The target is a BLUF domain-containing protein from Jiella.

Target sequence: MRHISYTSMANELTQDEFSGILAHARQANEERQICGAIAFDGRMITQILQGPATEVDELYLRIQSDRRHTGVVLQSRADIDASQFEGFGLTRMTPSDLFMIAMTIEERYGAGDSSAVPLFGRVS

Starting nanobody, numbered sequentially along the chain: QVQLVESGGGLVQPGGSLRLSCVDSRSNVIPLSRNWYRQAPGKERELVAALDLLDRATYADSVKGRFTISRDNAKNTVYLQMRDLKPEDTAVYYCNLRLGSYEPNNPWGQGTQVTVSS

The two are predicted to dock like this:
């Protein structure tokens, strides 16, 4: 299955709008067997998505074109044997915390040649 | 809302075993970690065991090798398996969720008493 994470900017997104996005995403992701988590701090979003590779990749294309946020950056991508999430849900973690979890998942559970690649955004 | 209920406490002799359970009956938020704390009479509450989102366990030095934390996601339950119990393990045991790094309102259970006495 596919693991991805991204971050984006949603400075103008209200709590009511975010709640509506979350409810819709939960239902749509469940129908496509997509699990994961989303964190929002009122300014930034980080999201983890895990599921069938074609479903996850298609969903990511729709996320990139969604006008409710900008500056979508893919932060991790790997193939994994199993999801670390039982469903899709909100977390009270910061976007940075969820990003670190996503990178840890890629490093520990990612299949293939993701050997020792430094975390994105390290001082370099 | 998250509501946590502990069970499995009781009276046990030194060297005995107990398994504590904590059921999260209404979880709709993914926690950063699931934790067991304990508080002995006249002492401050202390962390005993923690299980993070990726199932990595950490333990207080005083319980390493004797206690094991685990979970069953299908039952929304976290466990604390306690073996080789000692009188100093006597305390009220609480389960707790840490919802995020800066979250001030983390849910707690009401506690279950463990008494180790000969």
């Amino acid at each position: 299955m596919r693991h991805i994470s991204y971050t984006s900017m949603a400075n103008e997104l209200t709590q009511d709008e975010f709640s509506g996005i979350l409810a819709h995403a939960r239902q749509a992701n469940e129908e496509r067997q997509i699990c994961g988590a989303i964190a929002f701090d009122g300014r930034m979003i980080t999201q983890i998505l895990q599921g069938p590779a074609t479903e996850v990749d298609e969903l990511y294309l729709r996320i990139q074109s969604d006008r409710r946020h900008t500056g979508v950056v893919l932060q991790s991508r790997a193939d994994i044997d199993a999801s670390q999430f039982e469903g899709f849900g909100l977390t009270r973690m910061t976007p940075s915390d969820l990003f670190m979890i996503a990178m840890t998942i890629e490093e520990r559970y990612g299949a293939g040649d993701s050997s020792a690649v430094p975390l994105f955004g390290r001082v370099s | 809302q998250v509501q946590l209920v502990e069970s499995g406490g009781g009276l046990v002799q030194p060297g005995g075993s107990l398994r504590l359970s904590c059921v999260d009956s209404r979880s709709n938020v993914i926690p950063l970690s699931r934790n067991w704390y304990r508080q002995a009479p006249g002492k401050e509450r202390e962390l005993v065991a923690a299980l993070d989102l990726l199932d990595r366990a950490t333990y207080a030095d005083s319980v390493k090798g004797r206690f094991t934390i685990s979970r069953d996601n299908a039952k929304n339950t976290v466990y604390l398996q306690m073996r080789d119990l000692k009188p100093e393990d006597t305390a009220v045991y609480y389960c707790n969720l840490r919802l995020g790094s800066y979250e001030p309102n983390n849910p707690w259970g009401q506690g279950t008493q463990v008494t180790v006495s000969s």

The structures and effects described here come from a structural model: they are plausible predictions, and none has been measured.

## Variant 1

The starting nanobody is the first template, or best design so far. Its CDR3 residue E103 grazes the target's R92. What does E103→N do?

Prediction: Computed binding goes down sharply, and the model cannot place the binder reliably. Losing a negative charge near arginine may be responsible.

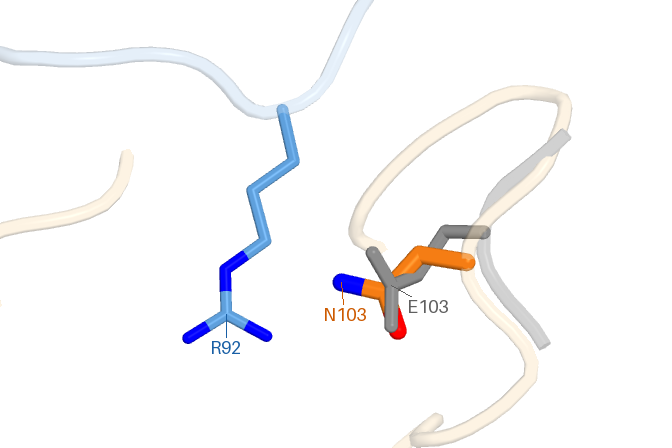
E103→N beside R92, with the old side chain gray, the new one orange and target residues blue. In every panel, a dashed line is a polar contact in that particular model; the text goes by what most predictions agree on, which may be fewer bonds.

## Variant 2

What if E103→Y puts an aromatic ring near the target's R92 instead?

Prediction: The substitution is very damaging, leaving the binding position uncertain. Like asparagine, tyrosine probably cannot replace glutamate's attraction to arginine.

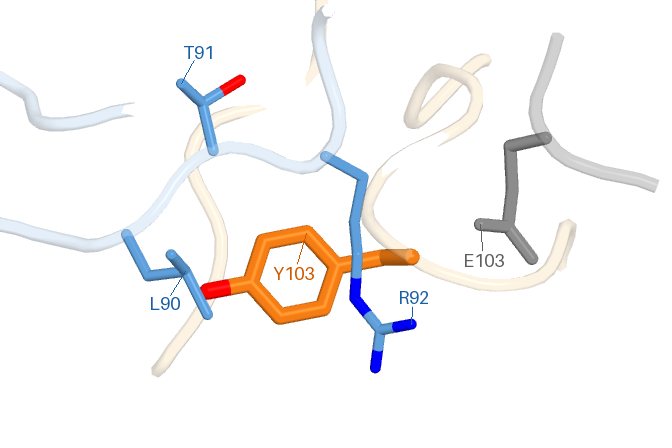
E103→Y near target L90, T91 and R92, overlaid on the template's pose.

## Variant 3

In CDR2, L53 rests against the target's F85 and I101, while R56 touches the like-charged target R108. How does L53→H/R56→E fare?

Prediction: The modelled interface deteriorates, with no dependable placement. Reversing the charge looks sensible, but polar histidine may suit the hydrophobic patch poorly; the effects cannot be separated.

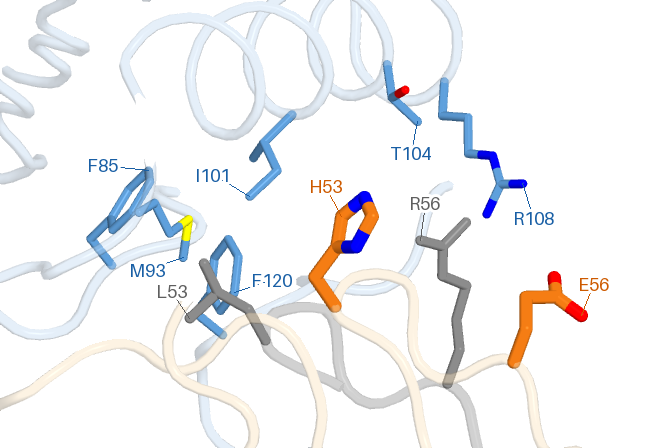
L53→H/R56→E among target residues including F85, I101 and R108.

## Variant 4

V29 in CDR1 only brushes the target's L90, T91 and R92. What follows from V29→Y?

Prediction: Predicted affinity increases, and this becomes the template. Y29 lies against that stretch and hydrogen-bonds to R92, while the binder's L32 gains contact with target D97. The larger ring probably covers surface that valine hardly reaches.

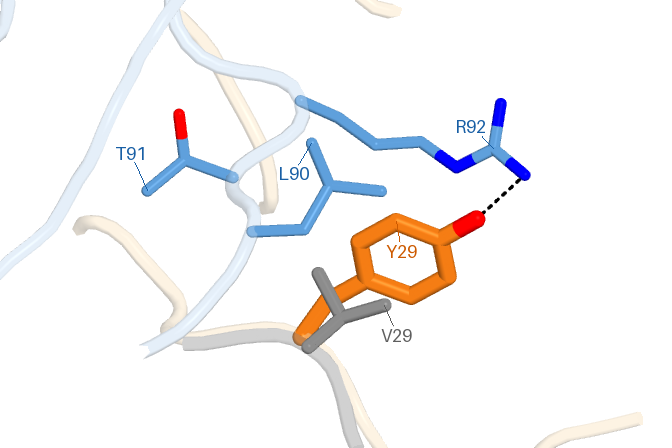
V29→Y beside target L90, T91 and R92.

## Variant 5

L99 in CDR3 leans on the target's R92. Can L99→Q do the same job?

Prediction: Computed binding goes down, so the template stays. Q99 still meets R92, but Y29 loses its hydrogen bond, and L32 and L53 lose contacts, although I30 gains some. Leucine's nonpolar bulk may support the surrounding loops better.

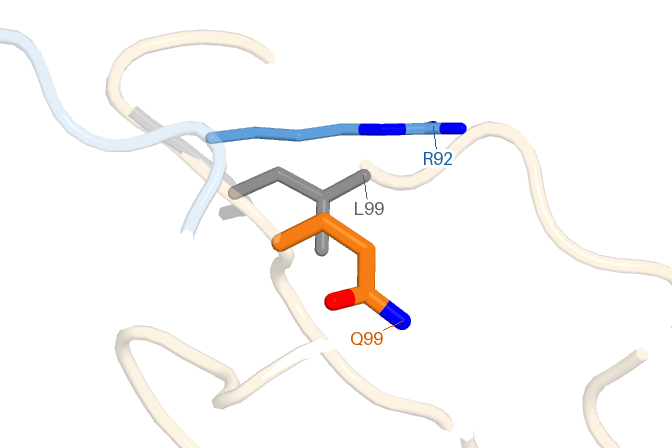
L99→Q beside target R92.

## Variant 6

S101 in CDR3 hydrogen-bonds to the target's D97 through both side chain and backbone. What does the positive charge of S101→R bring?

Prediction: On this template it is severely damaging, and no trustworthy complex emerges. Despite the complementary charge, arginine may be hard to accommodate in these particular surroundings.

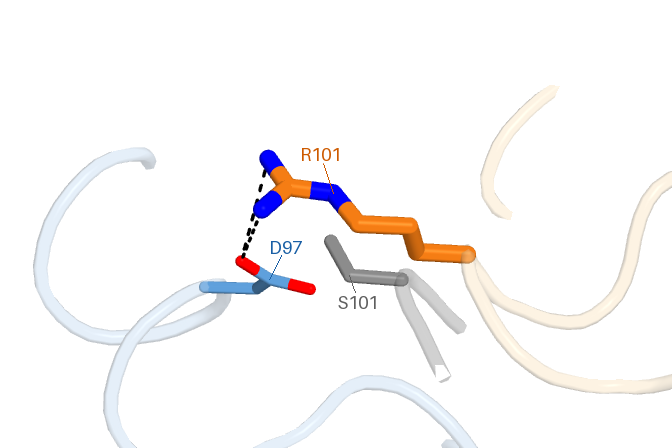
S101→R beside target D97.

## Variant 7

In CDR1, P31 skims the target's M93, and L32 contacts both M93 and D97. What happens with P31→Q/L32→Y?

Prediction: Predicted affinity falls steeply, and the binder's position becomes unclear. Losing proline's rigidity or adding a bulky ring could each disturb the loop.

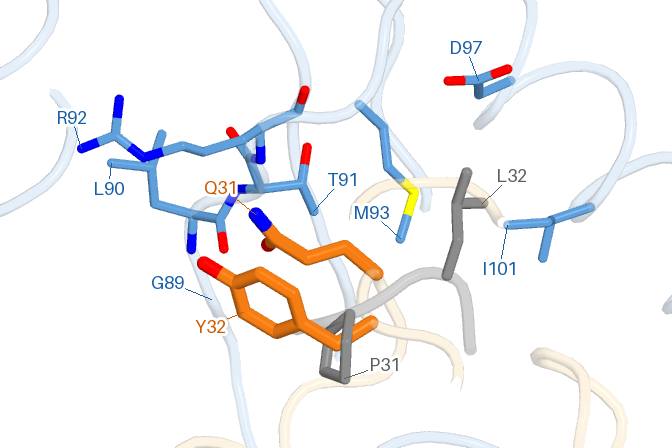
P31→Q/L32→Y near target G89 to M93, D97 and I101, overlaid on the template's pose.

## Variant 8

L99→G removes the binder side chain that lies against the target's R92. Does that matter?

Prediction: The modelled interface deteriorates badly, with no credible docking. Glycine offers no side-chain contact and may loosen CDR3, again suggesting that leucine's bulk helps.

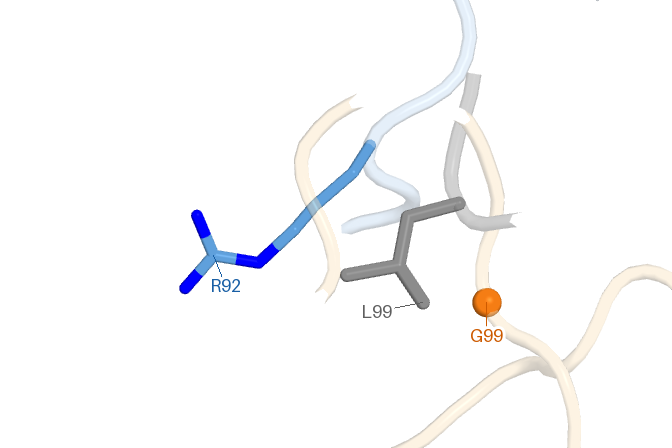
L99→G beside target R92.

## Variant 9

L32 contacts the target's M93 and D97. How does the unbranched side chain of L32→M compare?

Prediction: It is advantageous and is carried forward. M32 keeps M93 but leaves D97. The binder's I30 gains contacts with target A37 and T91, and L54 replaces L53 against target I101, while S101 loses its backbone hydrogen bond. Methionine's flexibility may ease the fit, though these mixed shifts offer no clear explanation.

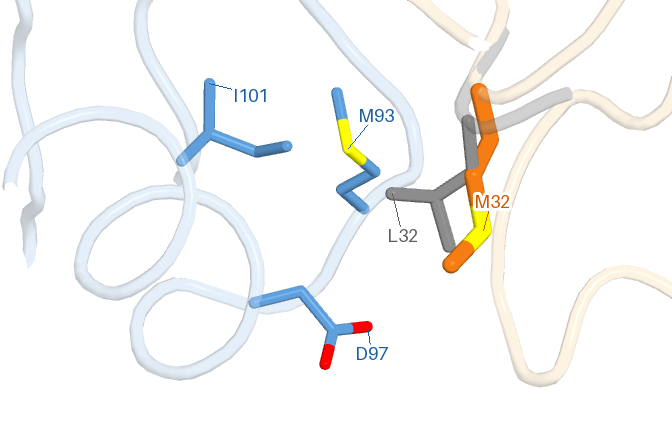
L32→M near target M93, D97 and I101.

## Variant 10

L53 now touches the target's F85, and L99 its R92. What is the effect of L53→I/L99→D?

Prediction: Computed binding drops heavily. I53 touches F85 and I101, and D99 still meets R92, so the contacts do not explain the loss. Aspartate forms no salt bridge and is a suspect, given the other results at position 99, but isoleucine could contribute.

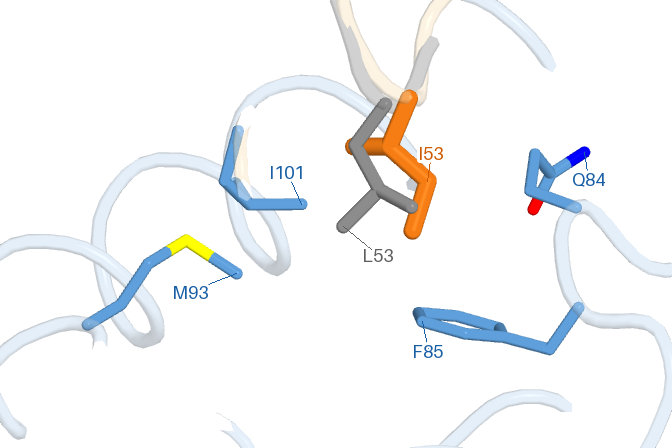
L53→I near target Q84, F85, M93 and I101.

## Variant 11

I30 in CDR1 nestles against the target's A37, F85 and G89, its backbone hydrogen-bonding to L90 and T91. L53 also touches F85. What about I30→L/L53→N?

Prediction: The pair is highly damaging, and the model finds no convincing arrangement. Altered branching could unsettle the backbone pairing, or asparagine could be too polar beside F85.

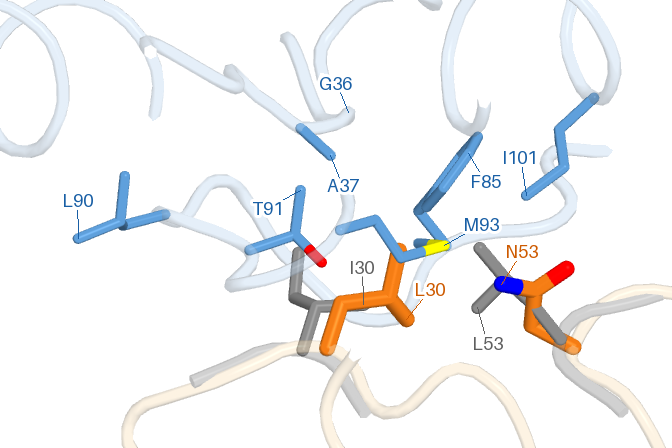
I30→L/L53→N among target residues including A37, F85, L90 and T91.

## Variant 12

Y29 touches the target's L90 and R92, hydrogen-bonding to the latter, and E103 now forms a salt bridge with R92. How conservative is Y29→F/E103→D?

Prediction: Predicted affinity decreases greatly, and the placement is unreliable. Phenylalanine lacks the hydroxyl and aspartate has less reach, so either could weaken the hold on R92.

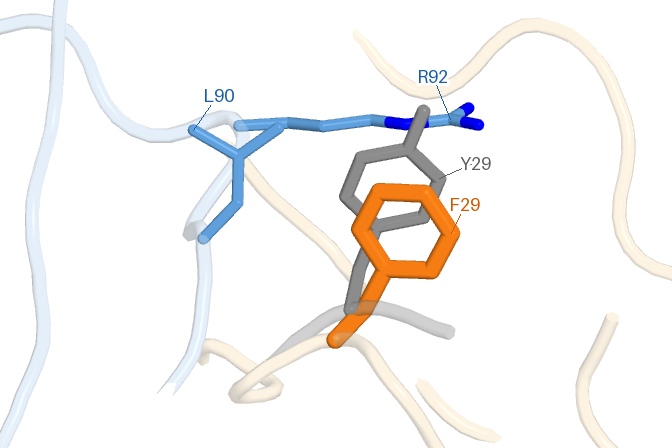
Y29→F beside target L90 and R92.

## Variant 13

With M32 in the template, S101 hydrogen-bonds to the target's D97 through its side chain alone. What does S101→R do here?

Prediction: It is tolerated, with computed binding about level, and is not adopted. R101 forms a salt bridge with D97, and the binder's E103 settles against target R92. The templates for the two arginine variants differ only at position 32, so tolerance apparently depends on that residue.

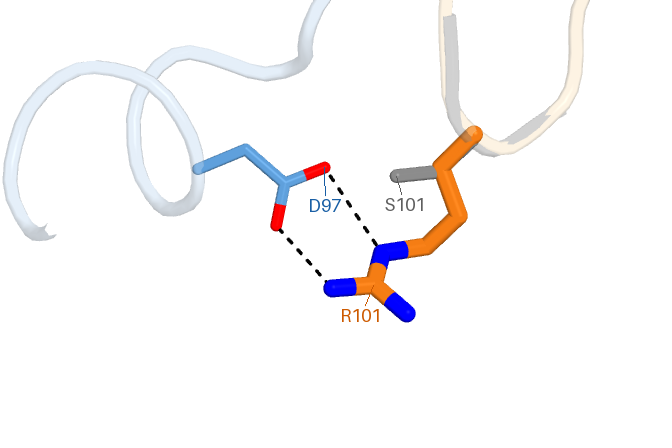
S101→R next to target D97.

## Variant 14

G100 in CDR3 lightly touches the target's R92 and M93, next to S101 and its bond to target D97. What does G100→L/S101→T do?

Prediction: The modelled interface deteriorates severely, leaving the docking in doubt. Threonine retains a hydroxyl, so the loop may need glycine's small size or flexibility, though neither substitution is tested alone.

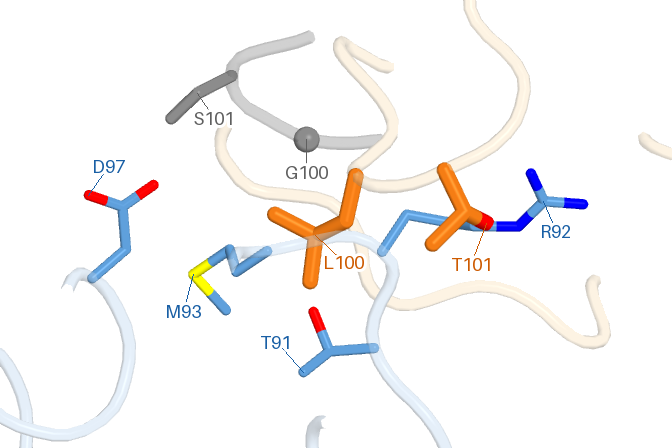
G100→L/S101→T near target T91, R92, M93 and D97, overlaid on the template's pose.

## Variant 15

L54 in CDR2 contacts the target's Q84, I101, T104 and I105, while Y102 in CDR3 rests on target T94. How does L54→Q/Y102→W perform?

Prediction: Computed binding goes far down. Q54 keeps only T104, and W102 hardly reaches T94. Although R56 moves away from the target's R108, the lost hydrophobic contact probably outweighs that relief.

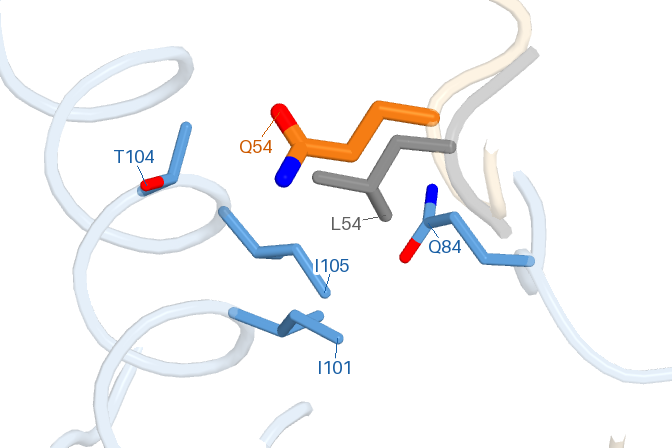
L54→Q near target Q84, I101, T104 and I105.

## Variant 16

N28 in CDR1 grazes the target's R26 and L90, and R56 sits near the positive target R108. What comes of N28→M/R56→Y?

Prediction: The modelled interface improves, giving a new template. M28 only brushes L90, but Y56 lies against the target's A116, V117 and P118. The binder's M32 and framework L47 also reach target F120 and V123, respectively, although Y29 and I30 each lose a hydrogen bond. Trading repulsion for nonpolar contact is a likely reason, but a contribution from M28 cannot be excluded.

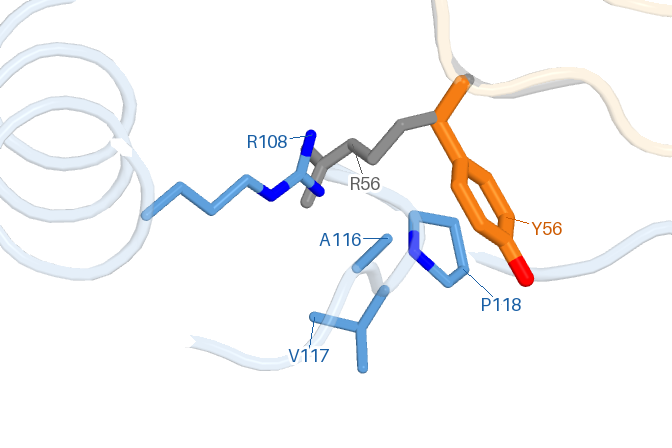
R56→Y near target R108, A116, V117 and P118, with the old binder overlaid on the new pose.

## Variant 17

Y29 now lies along the target's L90, T91 and R92 without a hydrogen bond. What happens on reverting it with Y29→V?

Prediction: Predicted affinity decreases. V29 keeps T91 and R92 but loses L90, and the binder's E103 loses its contact and salt bridge with R92. The ring therefore seems useful in itself, perhaps also by positioning R92.

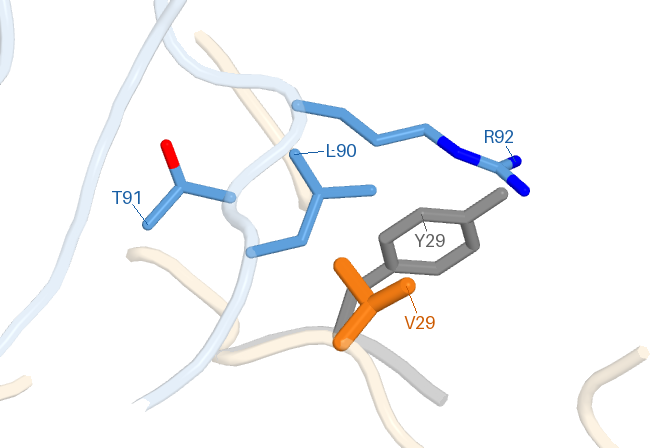
Y29→V beside target L90, T91 and R92.

## What the predictions favor

Variant 16 is the best design overall, carrying N28→M/V29→Y/L32→M/R56→Y. Its computed binding is far better than the starting nanobody's, and its interface is modelled with confidence.

Final sequence: QVQLVESGGGLVQPGGSLRLSCVDSRSMYIPMSRNWYRQAPGKERELVAALDLLDYATYADSVKGRFTISRDNAKNTVYLQMRDLKPEDTAVYYCNLRLGSYEPNNPWGQGTQVTVSS

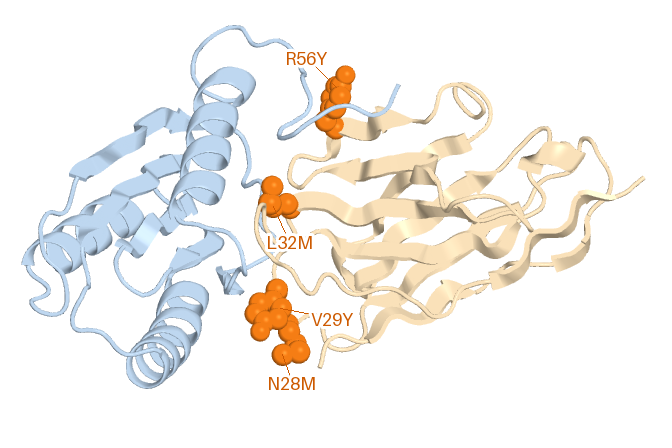
The final complex, with the target pale blue, the binder pale orange and the substituted side chains as orange spheres.

The predictions favor surrounding the target's R92 with an aromatic Y29, a nonpolar L99 and an acidic E103 long enough to form a salt bridge. Nearby, the binder's I30 pairs its backbone with target L90, flexible M32 meets target M93, D97 and F120, and S101 hydrogen-bonds to D97.

In CDR2, they favor hydrophobic L53 and L54 against the target's F85, I101, T104 and I105. An uncharged aromatic at position 56 suits target A116 to P118, while the binder's D52 hydrogen-bonds to the backbone of target L119.

They disfavor replacing L99 or E103 and, less certainly because the substitutions come in pairs, polar residues at 53 or 54, a positive charge at 56, and changes to I30, P31 or G100. An opposite charge alone is not enough: arginine at binder position 101 is at best neutral in the model, even when it pairs with the target's D97.